The target is a VapC family toxin from Actinomycetes, the toxic half of a type II toxin-antitoxin system. Its modelled binding site brought together the start of the chain, a nearby helix, and helix, strand and loop residues toward the far end.

The target sequence: MVSFNGPVVYDAGALLAAERGDDRMRALHRRFLLHGISPDVPSPVLTQAWRDGSRQVGLTRLLKGCAVLPTDEEVAKHAGVLLRMSRTCDAVDAIVVATAMKYAATVVTSDPKDLQQISDAAAFHLGLVEV

The starting design, an 85-residue minibinder: MSTRERIEEILNEAAKKFAKETGLDKRYKVSVVVEEDKEKGLYIAFLRLDGKSGATSYTVLVFKAEELEKAIEIVRKYVERLAAQ

Folding the sequences together gives this model.
């Protein structure tokens, strides 16, 4: 058995991919769980995906294997700086990038270009997995 | 040799080559383990860099066999970023 340790963050695209049963996302999530990795979900990302949990069985099931993270003052302020540096306005994307920078985490996303734009403005190479 | 084993070998060779080109190999031991999801036709590659001072870094790639060249480029970018830190 090979053990892999390291932080992983999901963005909203990853949550939505899981909800719709995307094959790449399901395979990836299953492997994280098998290796004892609980992916982190920043709480604002959950806000983007959560509407009516009784109708979102795929998302509810995914979240049982995740850790939902509050956004503290340090991450929130860093995200604000990232928005200024990148000249973008998506606060949740900036929180995802700031969270990943803080924990040296890889981000699972359905659209890496927006996150890349933010991290590039900070001269930070963000580890990304596209689903 | 299975397809999974050949992909694992190719990614290990690529990762070690990139680490040597950037000098990262002086600070990290590089390895790749590949798992196959046969049901989905997907490969999951765990790229691990174990710091000789104890620090560990890793990333994960999910791809189909025909996307191997894209996976290699992702490995290159990751190694280059870590080397620049």
């Amino acid at each position: 058995m090979v053990s892999f340790n390291g932080p992983v963050v999901y963005d909203a695209g990853a949550l939505l991919a899981a909800e719709r049963g995307d094959d790449r996302m399901r395979a990836l999530h299953r492997r994280f769980l098998l290796h004892g990795i609980s992916p982190d979900v920043p709480s604002p990302v959950l806000t983007q995906a959560w509407r009516d949990g009784s109708r979102q069985v795929g998302l509810t099931r995914l979240l049982k294997g995740c850790a939902v993270l509050p956004t503290d003052e340090e991450v929130a302020k860093h995200a604000g700086v990232l928005l200024r540096m990148s000249r973008t306005c998506d606060a949740v994307d900036a929180i995802v990038v700031a969270t990943a920078m803080k924990y040296a985490a890889t981000v699972v996303t359905s659209d890496p270009k927006d996150l890349q734009q933010i991290s590039d403005a900070a001269a930070f190479h963000l580890g990304l997995v596209e689903v | 040799m299975s397809t999974r084993e050949r992909i694992e070998e190719i990614l290990n060779e690529a990762a070690k080559k990139f680490a040597k080109e950037t000098g990262l190999d002086k600070r990290y031991k590089v390895s790749v383990v590949v798992e196959e999801d046969k049901e989905k036709g997907l490969y999951i590659a765990f790229l691990r860099l174990d710091g000789k001072s104890g620090a560990t870094s890793y990333t994960v790639l999910v791809f189909k066999a025909e996307e191997l060249e894209k996976a290699i480029e992702i490995v290159r970018k990751y190694v280059e970023r870590l080397a620049a830190q």

All structures and outcomes here were predicted by computer, and none was measured in an experiment. Each trial made one mutation in the best design so far and was compared with it.

Trial 1 was E35A, which cut a glutamate in the binder's first strand down to alanine. The starting design had no reliable placement on the target, so there was no telling what Glu35 touched. Introducing E35A lowered the predicted affinity, and the mutation was dropped. The variant's placement was also uncertain. Losing a long, negatively charged side chain may have mattered, but no contacts could confirm it.

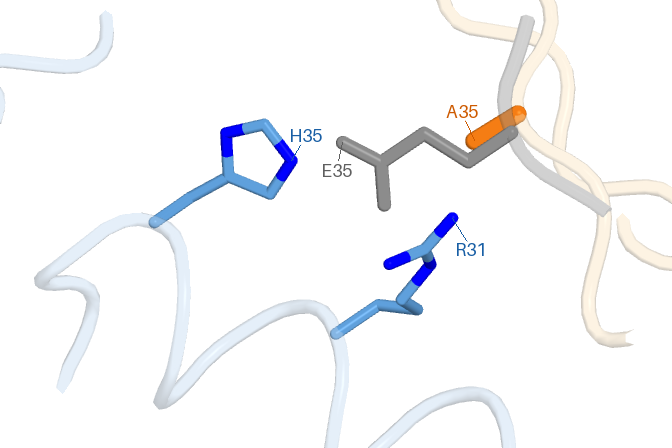
E35A is shown near target Arg31 and His35, with the old side chain in gray, the new one in orange and the target's residues in blue. In every panel, a dashed line is a polar contact in that particular model; only those that persist from model to model count as bonds in the text.

Trial 2, I44S, put a small polar serine in the second strand, replacing an isoleucine with no known partners. In its presence, modelled binding appeared diminished. The complex remained poorly defined. Isoleucine favors strands and offers a hydrophobic surface, and serine may have fallen short on either count.

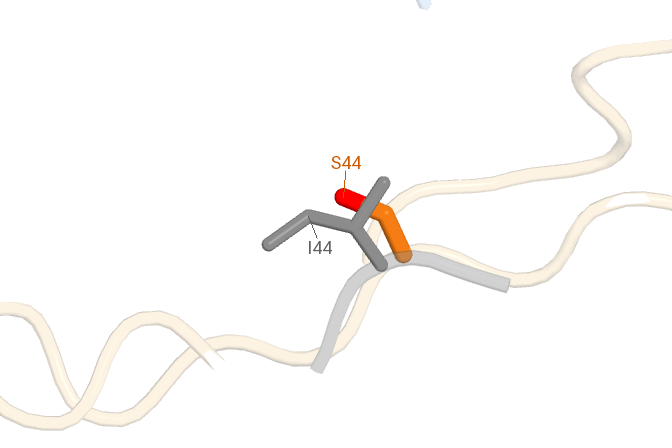
I44S is shown with the old binder laid onto the new pose and no target residue close enough to draw.

Trial 3 moved to the binder's second helix, where Y78N replaced a tyrosine of uncertain contacts with asparagine. With this mutation, binding was expected to weaken. No trustworthy interface emerged. Asparagine lacks the aromatic ring and tends to sit less comfortably in a helix, either of which could have contributed.

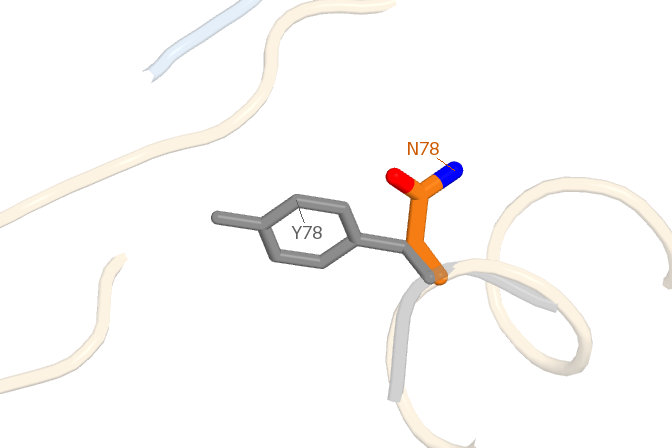
Y78N is shown with the old binder superimposed on the new pose, with no target residue in drawing range.

Trial 4 changed the same tyrosine to threonine, Y78T. Predicted affinity for the target worsened, again without a dependable pose. Both replacements were smaller than tyrosine and neither favors helices, so the starting design may have benefited from bulk or helix stability here.

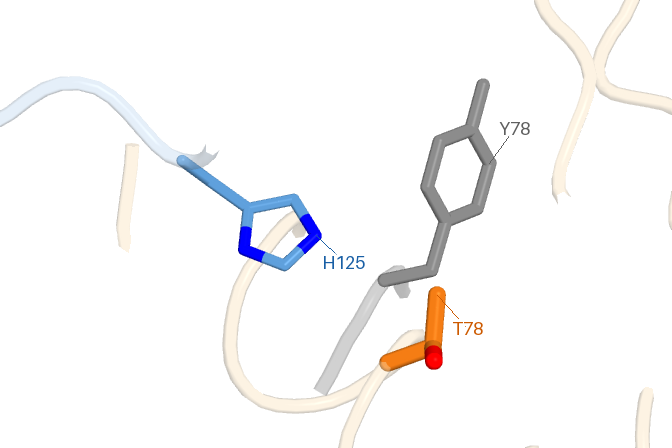
Y78T is shown beside target His125.

Trial 5, V62Y, exchanged a compact valine in the third strand, its partners unknown, for a large tyrosine. Computed affinity afterward stood below that of the best design so far, still the starting sequence. The ring might have been hard to accommodate, though the model was too unsure of the complex to show that.

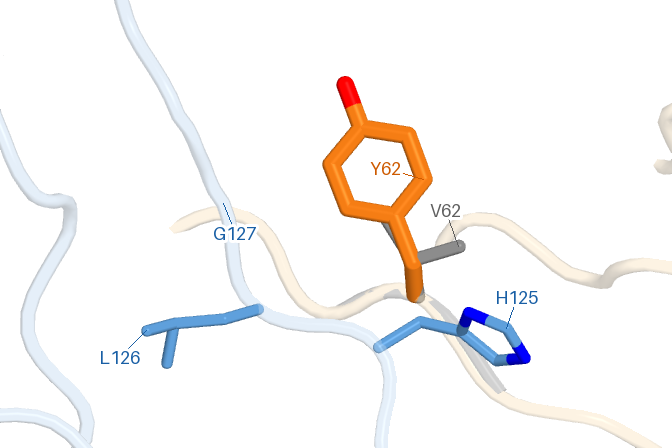
V62Y is shown near target His125, Leu126 and Gly127, with the old binder laid onto the new pose.

Trial 6 was L42H, in the second strand, where the leucine had no contacts that could be assigned. Introducing histidine lowered the binder's predicted affinity and left its position unresolved. One possible reading was that this spot preferred a nonpolar side chain to a polar ring.

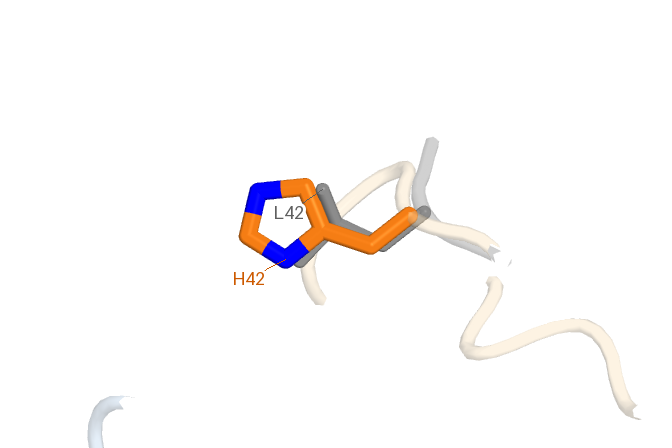
L42H is shown with the old binder overlaid on the new pose and no target residue near enough to include.

Trial 7 returned to the binder's Glu35, whose partners remained unknown. E35Q kept nearly the same shape while removing the charge. With glutamine present, modelled binding appeared reduced. There was still no credible pose, but such a conservative swap suggested that the negative charge itself was useful.

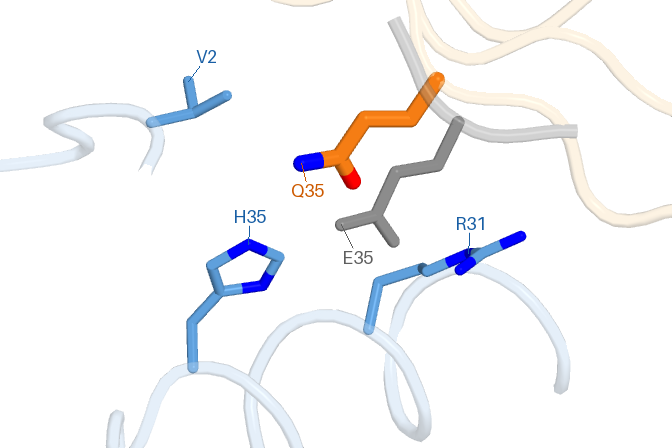
E35Q is shown with target Val2, Arg31 and His35.

Trial 8, E35T, replaced that glutamate with threonine, a short, branched residue well suited to strands. When it was applied, the hold on the target was predicted to weaken, and the placement stayed doubtful. Alanine, glutamine and threonine differ in size and polarity, so their shared lack of charge was the simplest explanation.

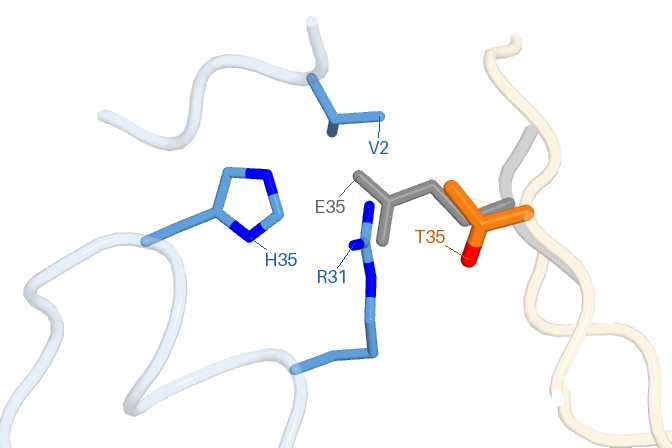
E35T is shown alongside target Val2, Arg31 and His35.

Trial 9, E36A, removed the neighboring glutamate in the binder's first strand, another residue without established contacts. The computed affinity declined. No reliable interface was available to explain why.

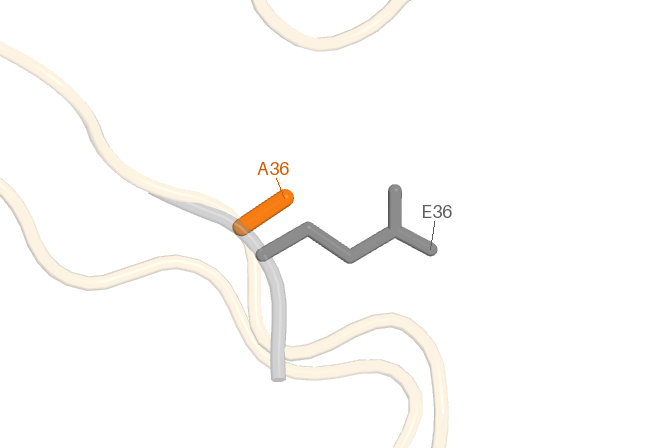
E36A is shown with no target residue close enough to be drawn.

Trial 10 was V60M, which swapped a third-strand valine of undetermined contacts for a longer, more flexible methionine. Predicted affinity came out below that of the starting design, which therefore remained the best so far. The docking was again uncertain, although giving up valine's preference for strands could have played a part.

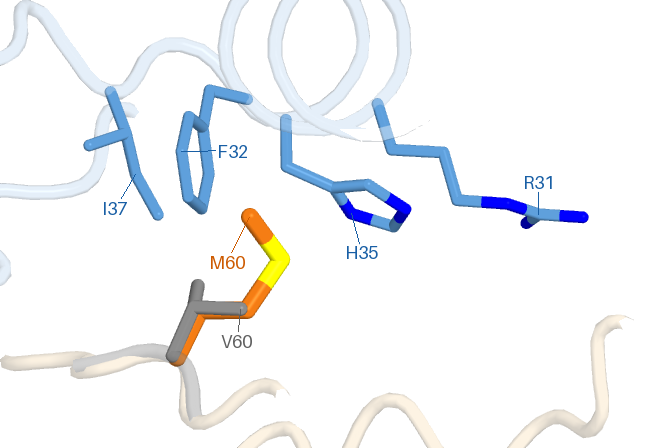
V60M is shown near target Arg31, Phe32, His35 and Ile37, with the old binder laid onto the new pose.

Trial 11, K40D, reversed a charge in the loop between the binder's first and second strands. Like the rest of the starting design, Lys40 had no dependable contacts. Introducing K40D raised the predicted affinity greatly, and the mutation was carried forward.

The binder now took up a well-defined pose. Its Asp40 formed salt bridges with target Arg26 and Arg30 and rested against target Asp23. A lysine facing those arginines would probably have been repelled, whereas aspartate could pair with them. Turning repulsion into attraction likely explained how a single loop residue could help settle the whole complex.

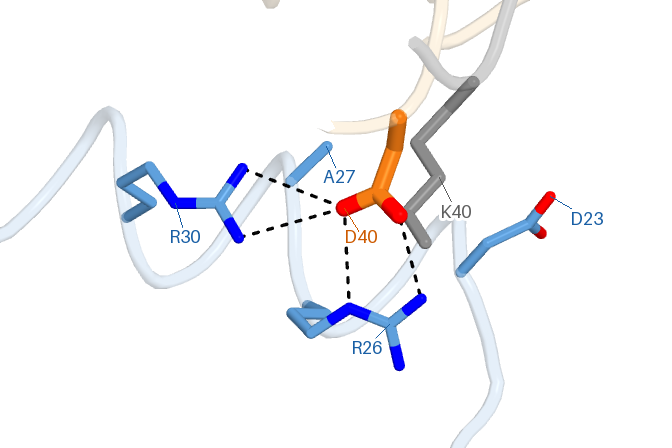
K40D is shown with target Asp23, Arg26, Ala27 and Arg30.

Trial 12 added L61A to the K40D design, shortening a third-strand leucine that made no consistent contact with the target. In its presence, modelled binding appeared enhanced, and this became the best design so far.

Ala61 itself only grazed target Val129, but the interface shifted around it. The binder's Ile44 now packed against target Leu28, and its Thr59 against target Val129. A hydrogen bond to the backbone of target Leu128 passed from binder Thr59 to binder Tyr78, while binder Tyr58 and Val60 lost their contact with target Phe4. The benefit was probably indirect, with the smaller side chain letting the surrounding surfaces fit together better.

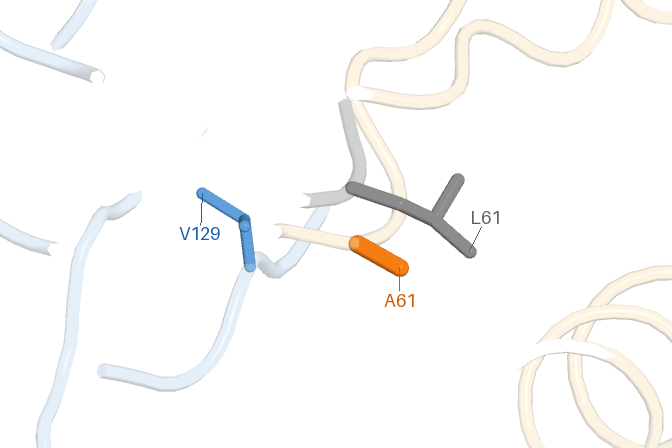
L61A is shown next to target Val129.

Trial 13 introduced T59P into the design carrying K40D and L61A. The binder's Thr59, also in the third strand, had been hydrogen bonding to target Asn5 and leaning on target Val129. With proline there, binding was predicted to strengthen by a wide margin, and the mutation was kept.

Pro59 nestled among target Phe4, Phe32, Thr106 and Val129. Elsewhere, binder Glu35 gained contact with target Met1 and a hydrogen bond to the backbone of target Val2, and binder Phe46 also reached Val2. The hydrogen bond to Asn5 disappeared, as did the one from binder Tyr78 to target Leu128. Proline often disrupts strands because it has no backbone NH to donate. Here its compact, nonpolar ring seemed to suit a largely hydrophobic patch well enough to outweigh the lost bonds.

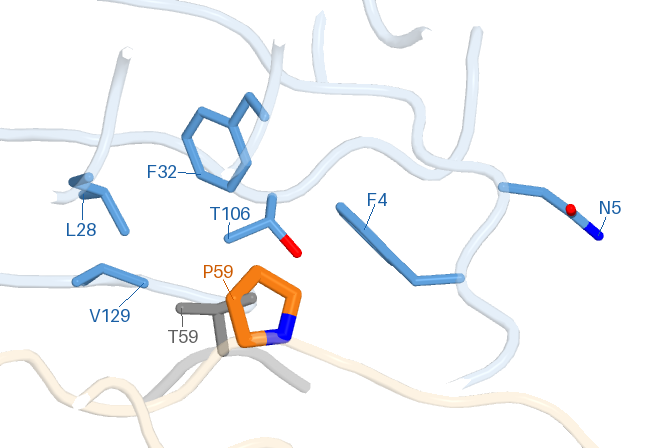
T59P is shown among target Phe4, Asn5, Leu28, Phe32, Thr106 and Val129.

Trial 14, L82H, altered a leucine in the binder's second helix that lay against target His125. Predicted affinity was roughly maintained, and the mutation was not adopted. His82 preserved the packing and added a hydrogen bond to His125, while binder Tyr78 regained its bond to the backbone of target Leu128. Polar groups must give up water to bond with each other, which may be why the additions brought no clear benefit.

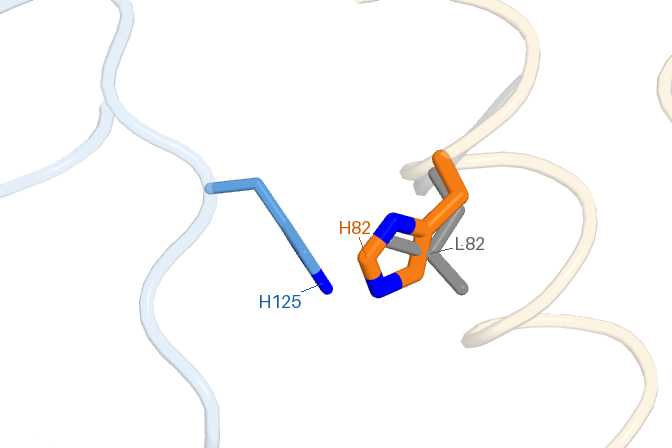
L82H is shown with target His125.

Trial 15 applied Y78T again, now in the design with K40D, L61A and T59P, where the tyrosine packed against target His125 and Gly127. Computed affinity stood about level with that of the best design so far, and the tyrosine stayed.

Thr78 only brushed His125, but binder Tyr58 picked up a hydrogen bond to that histidine and contact with Gly127. It may have compensated for the missing ring. The same mutation had lowered predicted affinity in the starting design, a reminder that a substitution's effect can depend on the rest of the sequence.

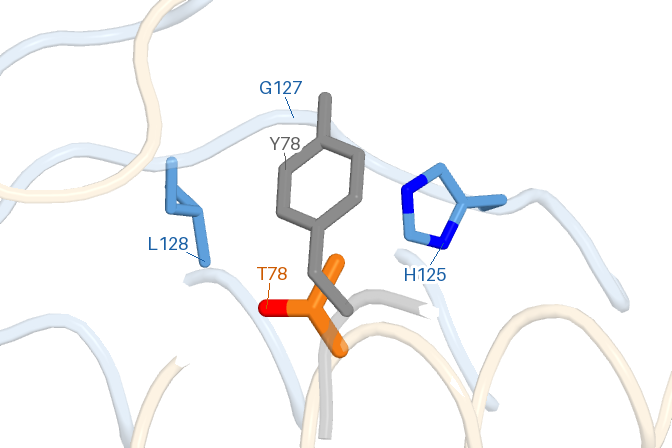
Y78T is shown with target His125, Gly127 and Leu128.

Trial 16, I44W, placed a bulky tryptophan in the second strand, where isoleucine had been sitting against target Leu28 and Arg31. Introducing it lowered the predicted affinity sharply, and it was discarded. The model could no longer place the binder with any certainty. Tryptophan was probably too large for the space against the target's helix. Together with the earlier serine result, this suggested a need for a medium-sized hydrophobic residue.

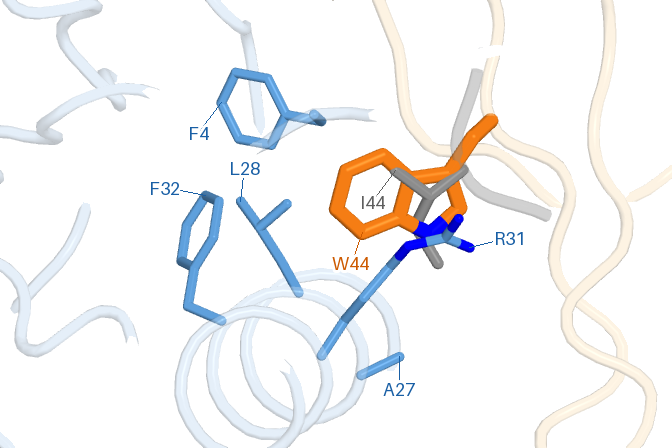
I44W is shown with target Phe4, Ala27, Leu28, Arg31 and Phe32.

The best design overall combined K40D, T59P and L61A. It had a confidently modelled interface and was predicted to bind far better than the starting design.

Its sequence: MSTRERIEEILNEAAKKFAKETGLDKRYKVSVVVEEDKEDGLYIAFLRLDGKSGATSYPVAVFKAEELEKAIEIVRKYVERLAAQ

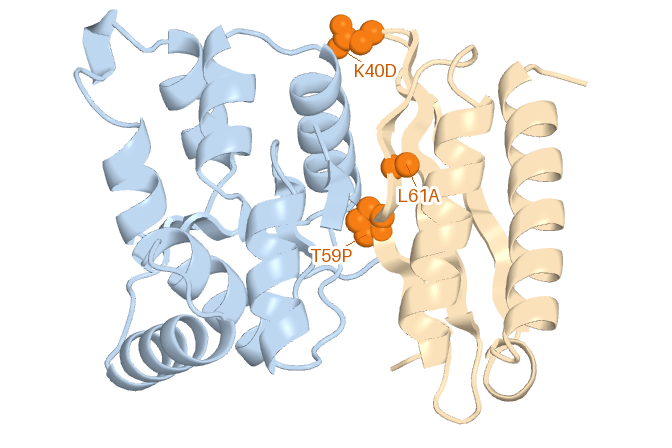
The whole final complex is shown with the target in pale blue, the binder in pale orange and the side chains changed by K40D, T59P and L61A as orange spheres.

For a binder to this target, the predictions favored acidic side chains facing the arginine-rich helix. Binder Asp40, paired with target Arg26 and Arg30, had the strongest support. Binder Glu35 formed a salt bridge with target Arg31, and every neutral replacement tried there in the starting design fared worse. Binder Asp37 and Glu39 also paired with target Arg30, and binder Glu67 with target Arg24, although no trial tested them.

The predictions also favored closely fitted nonpolar residues on the binder's strands: proline at 59 against the target's Phe4, Phe32 and Val129, a small alanine at 61, isoleucine at 44 against target Leu28, and leucine at 42 beside target Ala27. Binder positions 78 and 82, near target His125, each tolerated a polar substitution once the interface was established, without gaining from it. The choices to avoid, according to the models, were a positive charge at 40, loss of the glutamate at 35 or 36, polar replacements at 42 or 44, and extra bulk at 44, 60, 61 or 62.